# Fitting a nanobody to a mixed polar and hydrophobic site

A surface that mixes charged side chains with aromatic and aliphatic ones poses a chemical problem: a binder must cover the greasy patches while compensating any polar group it takes out of water. Here that surface belonged to a large polyvalent protein associated domain-containing protein from Desulfovibrio, and the binder was a nanobody. All structures were computed, and every verdict on binding was a prediction drawn from them, not a measurement.

Target sequence: MEDANGIYYYPNPSLPQVRVYVRRAEDGTIEFRMWDAEHDEVWEKHGWISMDVVNAAIELFGTERGDNWHPEAIYDASVAEALLQDKERK

Starting nanobody: QVKLEESGGGLVQAGGSLRLSCAASGSIFSLFSVGWFRQAPGKEREFVADIPLVLGNTYYADSVKGRFTIYRDNYKNTVYLQMNSLKPEDTAVYYCNAVELNGLASYWGQGTQVTVSS

In silico complex, binder last:
């Protein structure tokens, strides 16, 4: 999906009011930014977060929260890569 | 900085219910998630429940599934843990924890005691 803010996917298709926008930074890393139609502070406060930050959060906080803590289910690198590659071919 | 304040702990008989509250300073939607942990005397702190705040999907430790419900208030900067069918093994200090991905920050409350008598 794409709009004026860029390319995005729905991390939960049952909640279409929440989107995750994706971009490729200059160094080639994938970045994510969350948008919520019901909470405009999300876009501004979230900002662009790299996959490196997501991976660091998994390691840093995952021990405390155990095997049930999966930020990668929301910030999905495989979906982001597929979307970015599809746009880049065109 | 986010400040977290727990409340709602106390003494309850087995089979009873309590609702814990975690009040946050500022908007909770700037946080990635809020969760509850607990620590009984002589044990390691263990995960209880988590709610990613924007999506609202919930995660539970197996020991509390079906008995505990975590949820957020859209109008207050508060996350709740409804605890039903309480058992003596639920006795612990309960802590809320918030994660903020921007800056890789984690915040802990001071804890609230839950005691379940048999």
């Amino acid at each position: 999906m794409e709009d004026a803010n860029g390319i995005y996917y729905y991390p939960n298709p049952s909640l279409p009011q929440v989107r995750v926008y994706v971009r490729r930074a200059e160094d080639g890393t994938i970045e994510f930014r969350m948008w919520d139609a019901e909470h405009d502070e999300v876009w501004e406060k979230h900002g662009w977060i790299s996959m490196d930050v997501v991976n660091a959060a998994i390691e840093l906080f995952g021990t405390e929260r155990g095997d049930n803590w999966h930020p990668e289910a929301i910030y999905d690198a495989s979906v982001a890569e597929a979307l970015l590659q599809d746009k880049e071919r065109k | 900085q986010v400040k977290l304040e727990e409340s709602g702990g106390g003494l309850v008989q087995a089979g009873g219910s309590l609702r814990l509250s975690c009040a946050a300073s500022g908007s909770i939607f700037s946080l990635f998630s809020v969760g509850w942990f607990r620590q009984a005397p002589g044990k390691e702190r263990e995960f209880v429940a988590d709610i990613p705040l924007v999506l609202g999907n919930t995660y539970y430790a197996d020991s509390v599934k079906g008995r505990f419900t975590i949820y957020r208030d859209n109008y207050k900067n508060t996350v709740y843990l409804q605890m039903n069918s309480l058992k003596p093994e639920d006795t612990a200090v309960y802590y809320c924890n918030a994660v903020e991905l921007n800056g890789l920050a984690s915040y802990w409350g001071q804890g609230t005691q839950v005691t379940v008598s048999s």

Numbering ran sequentially along each chain, without an antibody scheme. All mutations were in the nanobody, and each design was compared with the parent sequence, the best found up to that point.

## G35D and D50Y

Together, G35D and D50Y were expected to hurt badly. In the parent sequence, binder D50 formed a salt bridge with target R65, which G35 only grazed. The design had no reliable pose, so lost charge pairing and crowding at position 35 remained possibilities only.

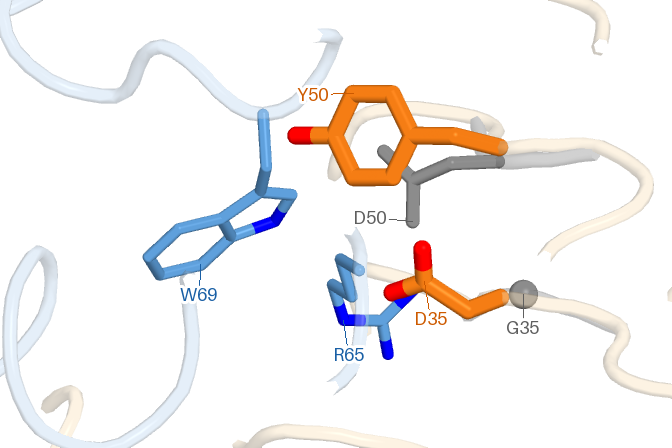
D50Y and G35D are laid onto the parent pose near target R65 and W69, with old side chains gray, new ones orange and target residues blue. Each close-up shows one of several predicted models, with close polar atoms joined by dashes; the discussion ignores those that don't recur across predictions.

## G35D and L104G

The modelled interaction became far weaker with G35D and L104G. Binder L104 had rested against target V53, A56 and A57, a hydrophobic patch that glycine has no side chain to cover. Again, no trustworthy pose emerged to show which mutation mattered.

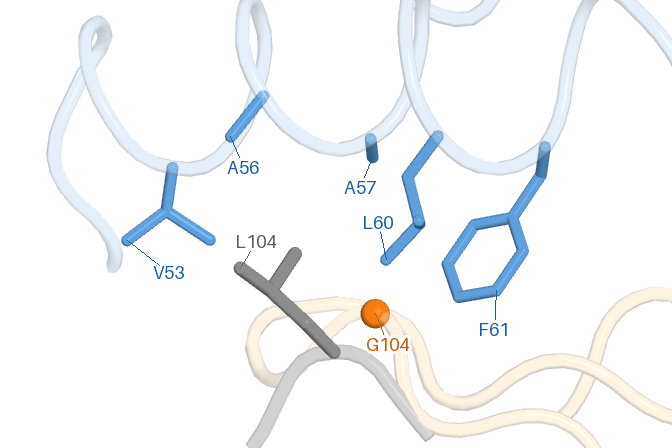
L104G is laid onto the parent pose beside target V53, A56, A57, L60 and F61.

## S27T and S30T

S27T with S30T was expected to hurt. In CDR1, position 27 lost its hydrogen bond to target E41, and position 30 moved from target K45 to H39. Binder F32 also left target W69 and P71, suggesting that the branched threonines had rearranged the loop.

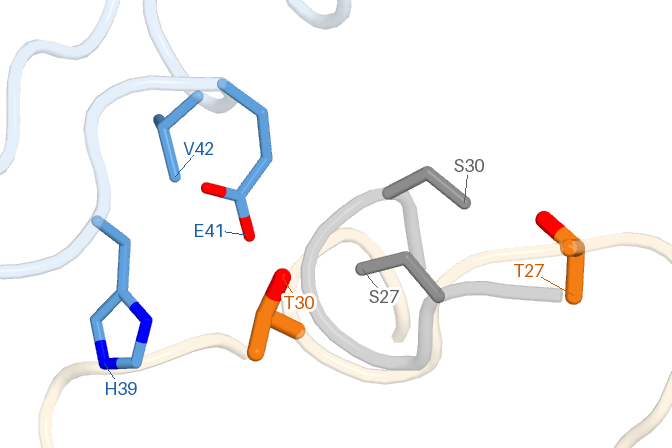
S30T and S27T appear near target H39, E41 and V42, with the old binder laid onto the new pose.

## G35N and D50S

Pairing G35N with D50S left the modelled interaction much weaker. Neither neutral side chain could reproduce D50's salt bridge to target R65, but the pose was too uncertain to interpret. Every replacement of G35 had now fared poorly, though always alongside another mutation.

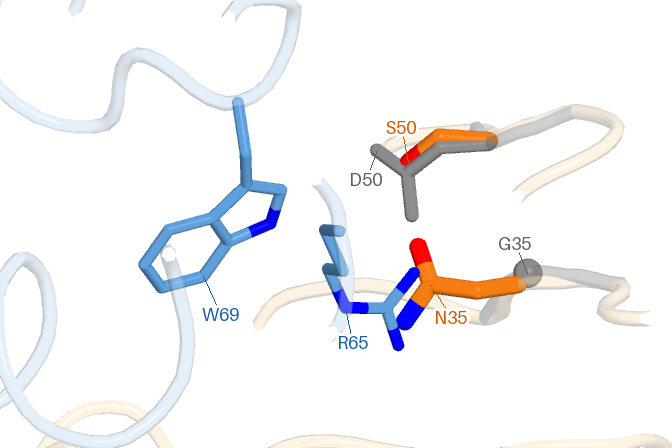
D50S and G35N are laid onto the parent pose near target R65 and W69.

## F29A and V99L

With F29A and V99L, the modelled interaction got stronger. Binder F29 had lain against target H39 and E41; alanine touched E41 and K45, and its backbone hydrogen-bonded to target H46. In CDR3, the longer L99 kept target F61 and W69 and also reached R65. Closer approach by CDR1 or fuller packing by CDR3 could have explained the gain. This design became the parent sequence.

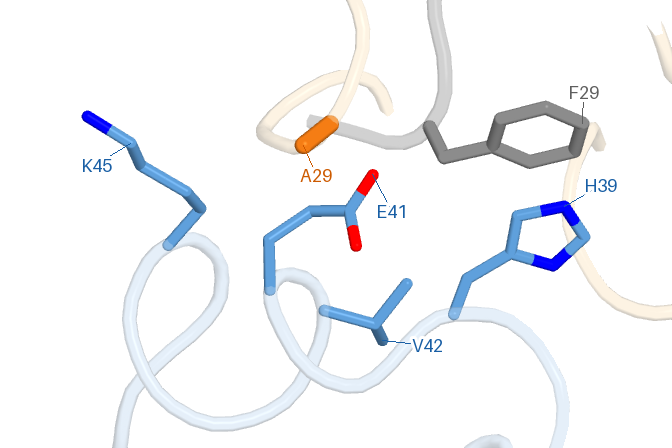
F29A is shown with target H39, E41, V42 and K45.

## S30D and Y59R

S30D and Y59R were expected to hurt considerably. Aspartate hardly reached target K45, against which serine had packed. Arginine traded Y59's packing on target N68 and H70 for hydrogen bonds to N68 and the R65 backbone, plus contact with W69. Meanwhile, the framework lost its R45 salt bridge to target E64 and its F47 packing, which may have outweighed the new bonds.

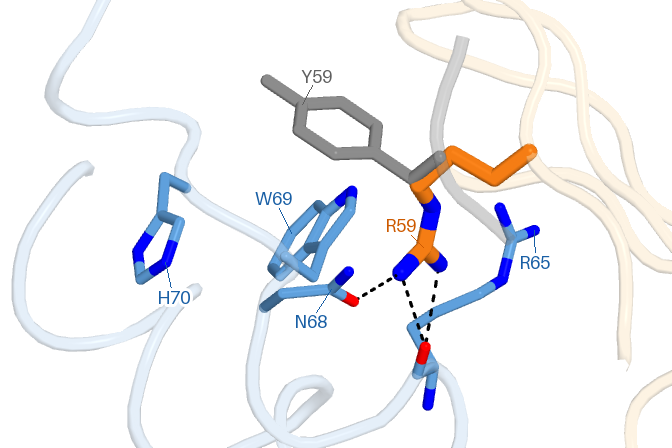
Y59R is shown with target R65, N68, W69 and H70.

## N97Y and N102Q

The combination of N97Y and N102Q was expected to help. Tyrosine kept a hydrogen bond to target R65 and added packing, a contact that suits an aromatic ring beside arginine. Position 102 switched its hydrogen bond from the backbone of target H46 to that of W48. Binder D50 lost its salt bridge to R65, so that pairing was apparently dispensable here. Both mutations entered the parent sequence.

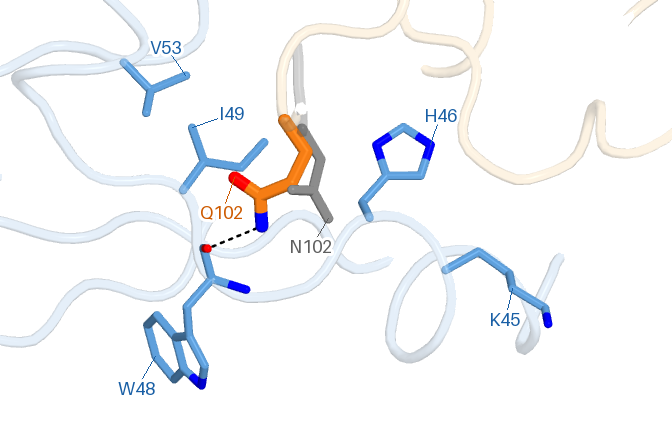
N102Q is shown with target K45, H46, W48, I49 and V53.

## S33D and P52Y

S33D and P52Y left the modelled interaction essentially unchanged. Where serine had only brushed target W69, aspartate hydrogen-bonded to it and formed a salt bridge with R65. Tyrosine extended proline's contact with target I74 to W69 and the H70 backbone. Binder D50 lost its hold on W69, so gains and losses may have cancelled. The parent sequence was retained.

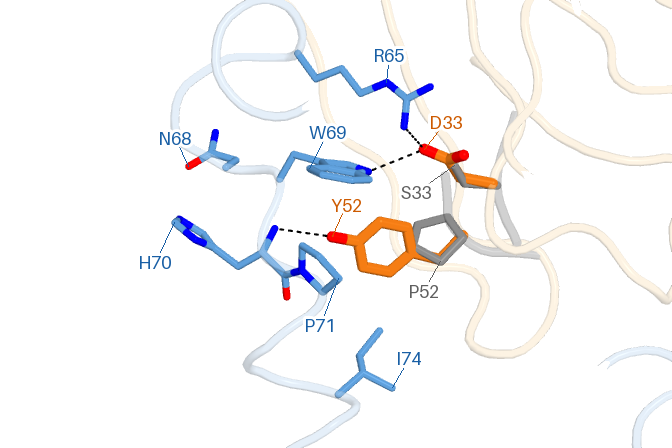
P52Y and S33D are shown with target R65, N68, W69, H70, P71 and I74.

## S33D and V54P

A much weaker modelled interaction followed from S33D with V54P. D33 again paired with target R65, but proline retained only V18 from valine's contacts with target V18, M34, D36 and V42. Binder A29 also lost its bond to target H46. Since D33 had appeared in a neutral design, proline, which constrains the backbone, was the likelier cause.

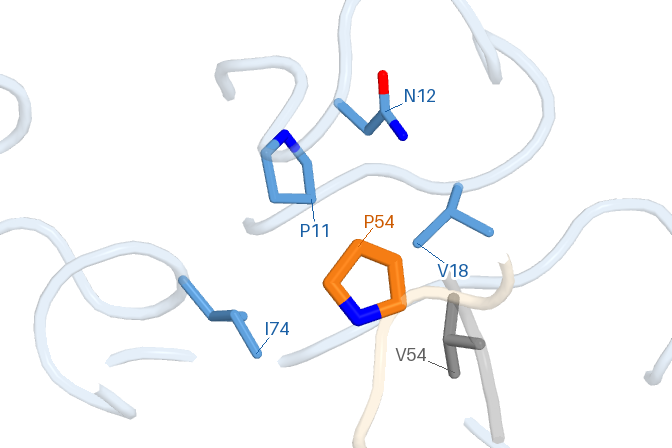
V54P appears near target P11, N12, V18 and I74, with the old binder laid onto the new pose.

## F32S and L99Q

F32S plus L99Q was expected to hurt severely. The F32 ring had covered target P71, I74 and Y75, whereas serine found no lasting contact. Glutamine still touched target F61 and W69, but put a polar amide where leucine had been. Both mutations plausibly reduced hydrophobic burial.

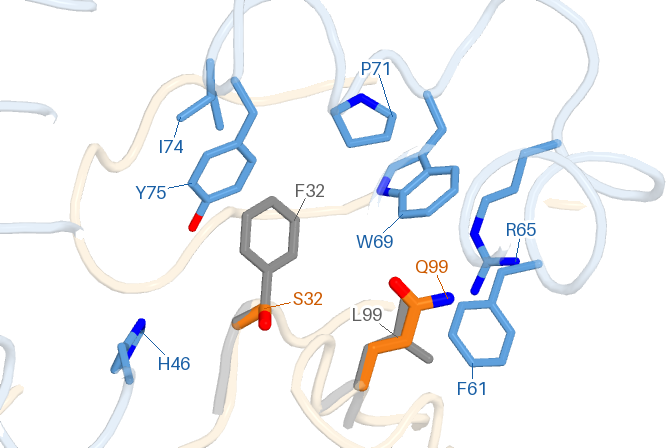
L99Q and F32S are shown with target H46, F61, R65, W69, P71, I74 and Y75.

## A29F and V54I

The modelled interaction weakened sharply with A29F and V54I. The restored phenylalanine touched target H39 in place of K45, keeping the backbone bond to H46. Isoleucine, although larger than valine, lost target V42, and binder P52 came away from target I74. Extra bulk at either position may have spoiled the fit.

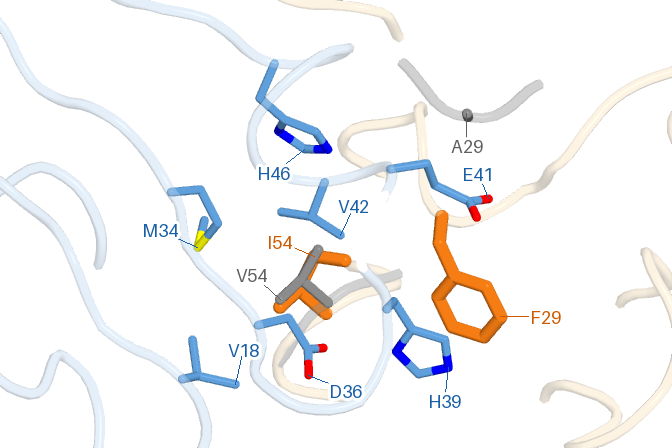
V54I and A29F are shown with target V18, M34, D36, H39, E41, V42 and H46.

## P52Y and L55A

Combining P52Y with L55A strengthened the modelled interaction. Proline had touched only target I74; tyrosine also lay against W69 and H70 and hydrogen-bonded to the H70 backbone. Alanine gave up leucine's contacts with target P11 and V18, kept I74, and gained a backbone hydrogen bond to N12. P52Y had brought no net gain alongside S33D, so its value may have depended on its partner. This design became the parent sequence.

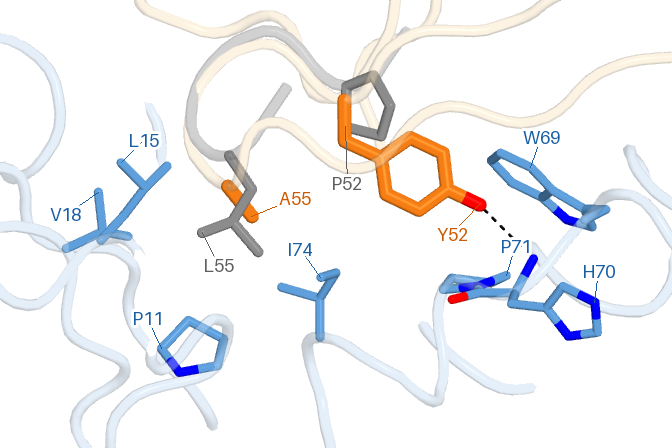
L55A and P52Y are shown with target P11, L15, V18, W69, H70, P71 and I74.

## F32W and Q102M

F32W and Q102M were expected to do substantial harm. Tryptophan reached target A57 but lost I74, and binder Y52 lost its contacts with target H70. Methionine stayed on target I49 but lacked glutamine's amide for bonding to the W48 backbone. Either an oversized ring or the missing hydrogen bonds could have been responsible.

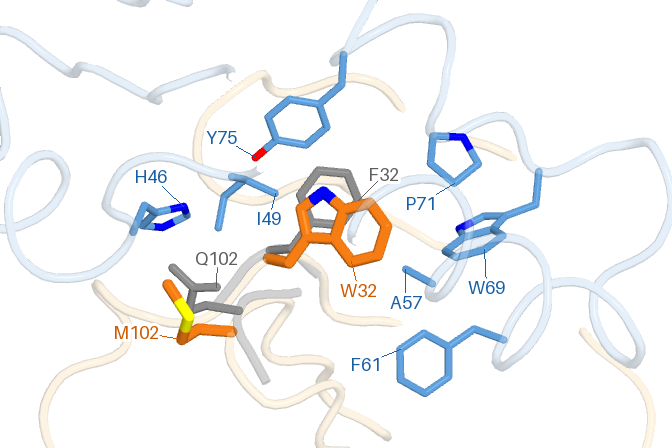
F32W and Q102M are shown with target H46, I49, A57, F61, W69, P71 and Y75.

## S30D and S33Y

Introducing S30D and S33Y made the modelled interaction far weaker. Tyrosine packed against target R65 and W69, well beyond serine's glancing contact, but aspartate again drew back from target K45. Binder F37 and R45 both lost target E64. The two S30D designs thus shared a disturbed framework contact, although neither isolated the cause.

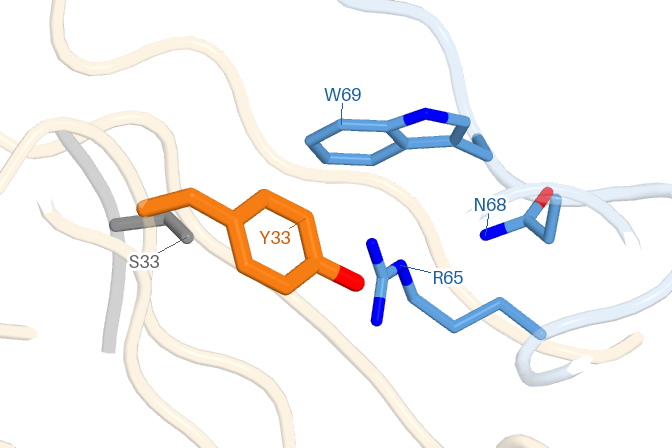
S33Y is shown with target R65, N68 and W69.

## S33W and A105H

S33W with A105H was expected to hurt. Unlike serine, tryptophan spread over target W69, P71 and I74, but binder F32 shifted from W69 and P71 toward target H46 and I49. The two rings seemed to compete for one surface. Histidine made no stable contact where alanine had skimmed target F61.

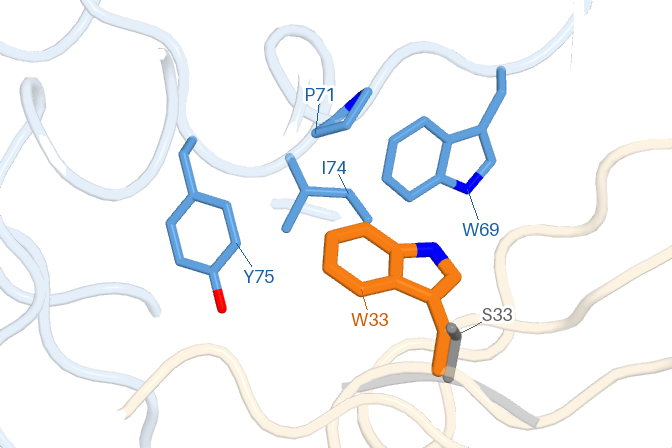
S33W is shown with target W69, P71, I74 and Y75.

## A29R and L104I

A29R and L104I greatly weakened the modelled interaction. Arginine exchanged alanine's packing on target E41 and K45 for a salt bridge to D36 and a hydrogen bond to H39. Isoleucine lost target A57, and binder Q102 lost its bond to target W48. The new polar contacts apparently did not repay these losses.

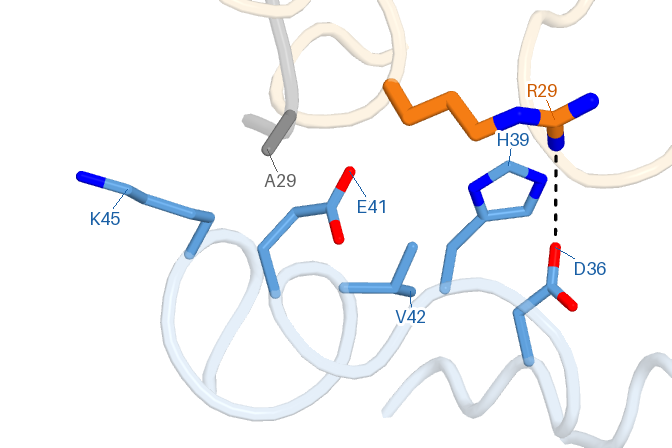
A29R is shown with target D36, H39, E41, V42 and K45.

## L31G and L104S

Together, L31G and L104S were expected to hurt greatly. Position 31 made only marginal contact before and after. Serine kept just A57 of leucine's patch on target V53, A56, A57 and F61. The whole pose shifted, pulling binder A29 off its partners, perhaps through a looser CDR1 or a lost hydrophobic anchor.

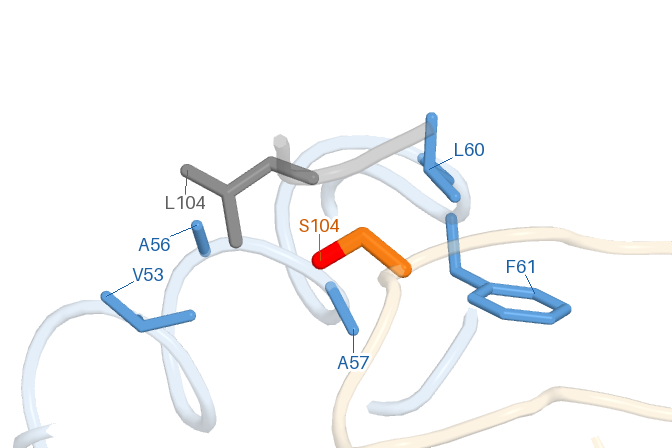
L104S is shown with target V53, A56, A57, L60 and F61.

## A29F and Y52P

Reverting two positions with A29F and Y52P gave a far weaker modelled interaction. Phenylalanine still touched target E41 and K45 but lost the backbone bond to H46. Proline kept target I74 while giving up tyrosine's contacts with W69 and H70. This supported the earlier mutations as a pair without apportioning the credit.

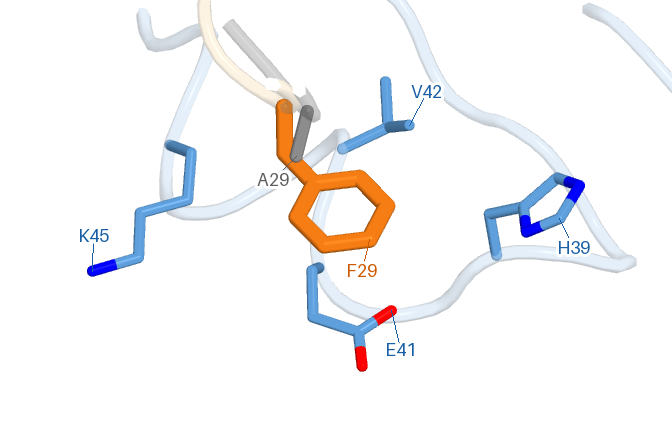
A29F is shown with target H39, E41, V42 and K45.

## What the predictions favored

The best design carried F29A, P52Y, L55A, N97Y, V99L and N102Q. Its modelled interaction was far stronger than the starting nanobody's, with a confidently predicted interface.

Final nanobody: QVKLEESGGGLVQAGGSLRLSCAASGSIASLFSVGWFRQAPGKEREFVADIYLVAGNTYYADSVKGRFTIYRDNYKNTVYLQMNSLKPEDTAVYYCYALELQGLASYWGQGTQVTVSS

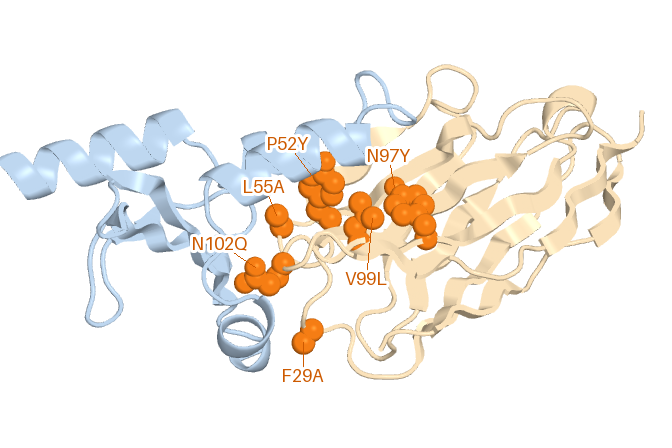
The final complex shows the target in pale blue and the binder in pale orange, with side chains that differ from the start as orange spheres.

Because mutations came in pairs, each positional preference was an inference. The predictions favored well-fitted nonpolar side chains at the core: binder F32 on target W69, P71, I74 and Y75, L99 on target F61 and W69, L104 on the helix bearing target V53 and A57, and V54 near target V18 and M34. They favored tyrosines at binder 52 and 97, against target H70 and R65 respectively, while framework F37, R45 and F47 engaged the target loop from E64 to N68.

Around that core, they favored alanines at binder 29 and 55, whose backbones bonded to target H46 and N12, and glutamine at 102 to reach the target W48 backbone. They argued against replacing binder G35, placing aspartate at 30 or a large ring at 33, restoring bulk at 29, and reshaping the hydrophobic anchors or making them polar. No design that gave a mutated residue a new salt bridge was predicted to improve on its parent sequence.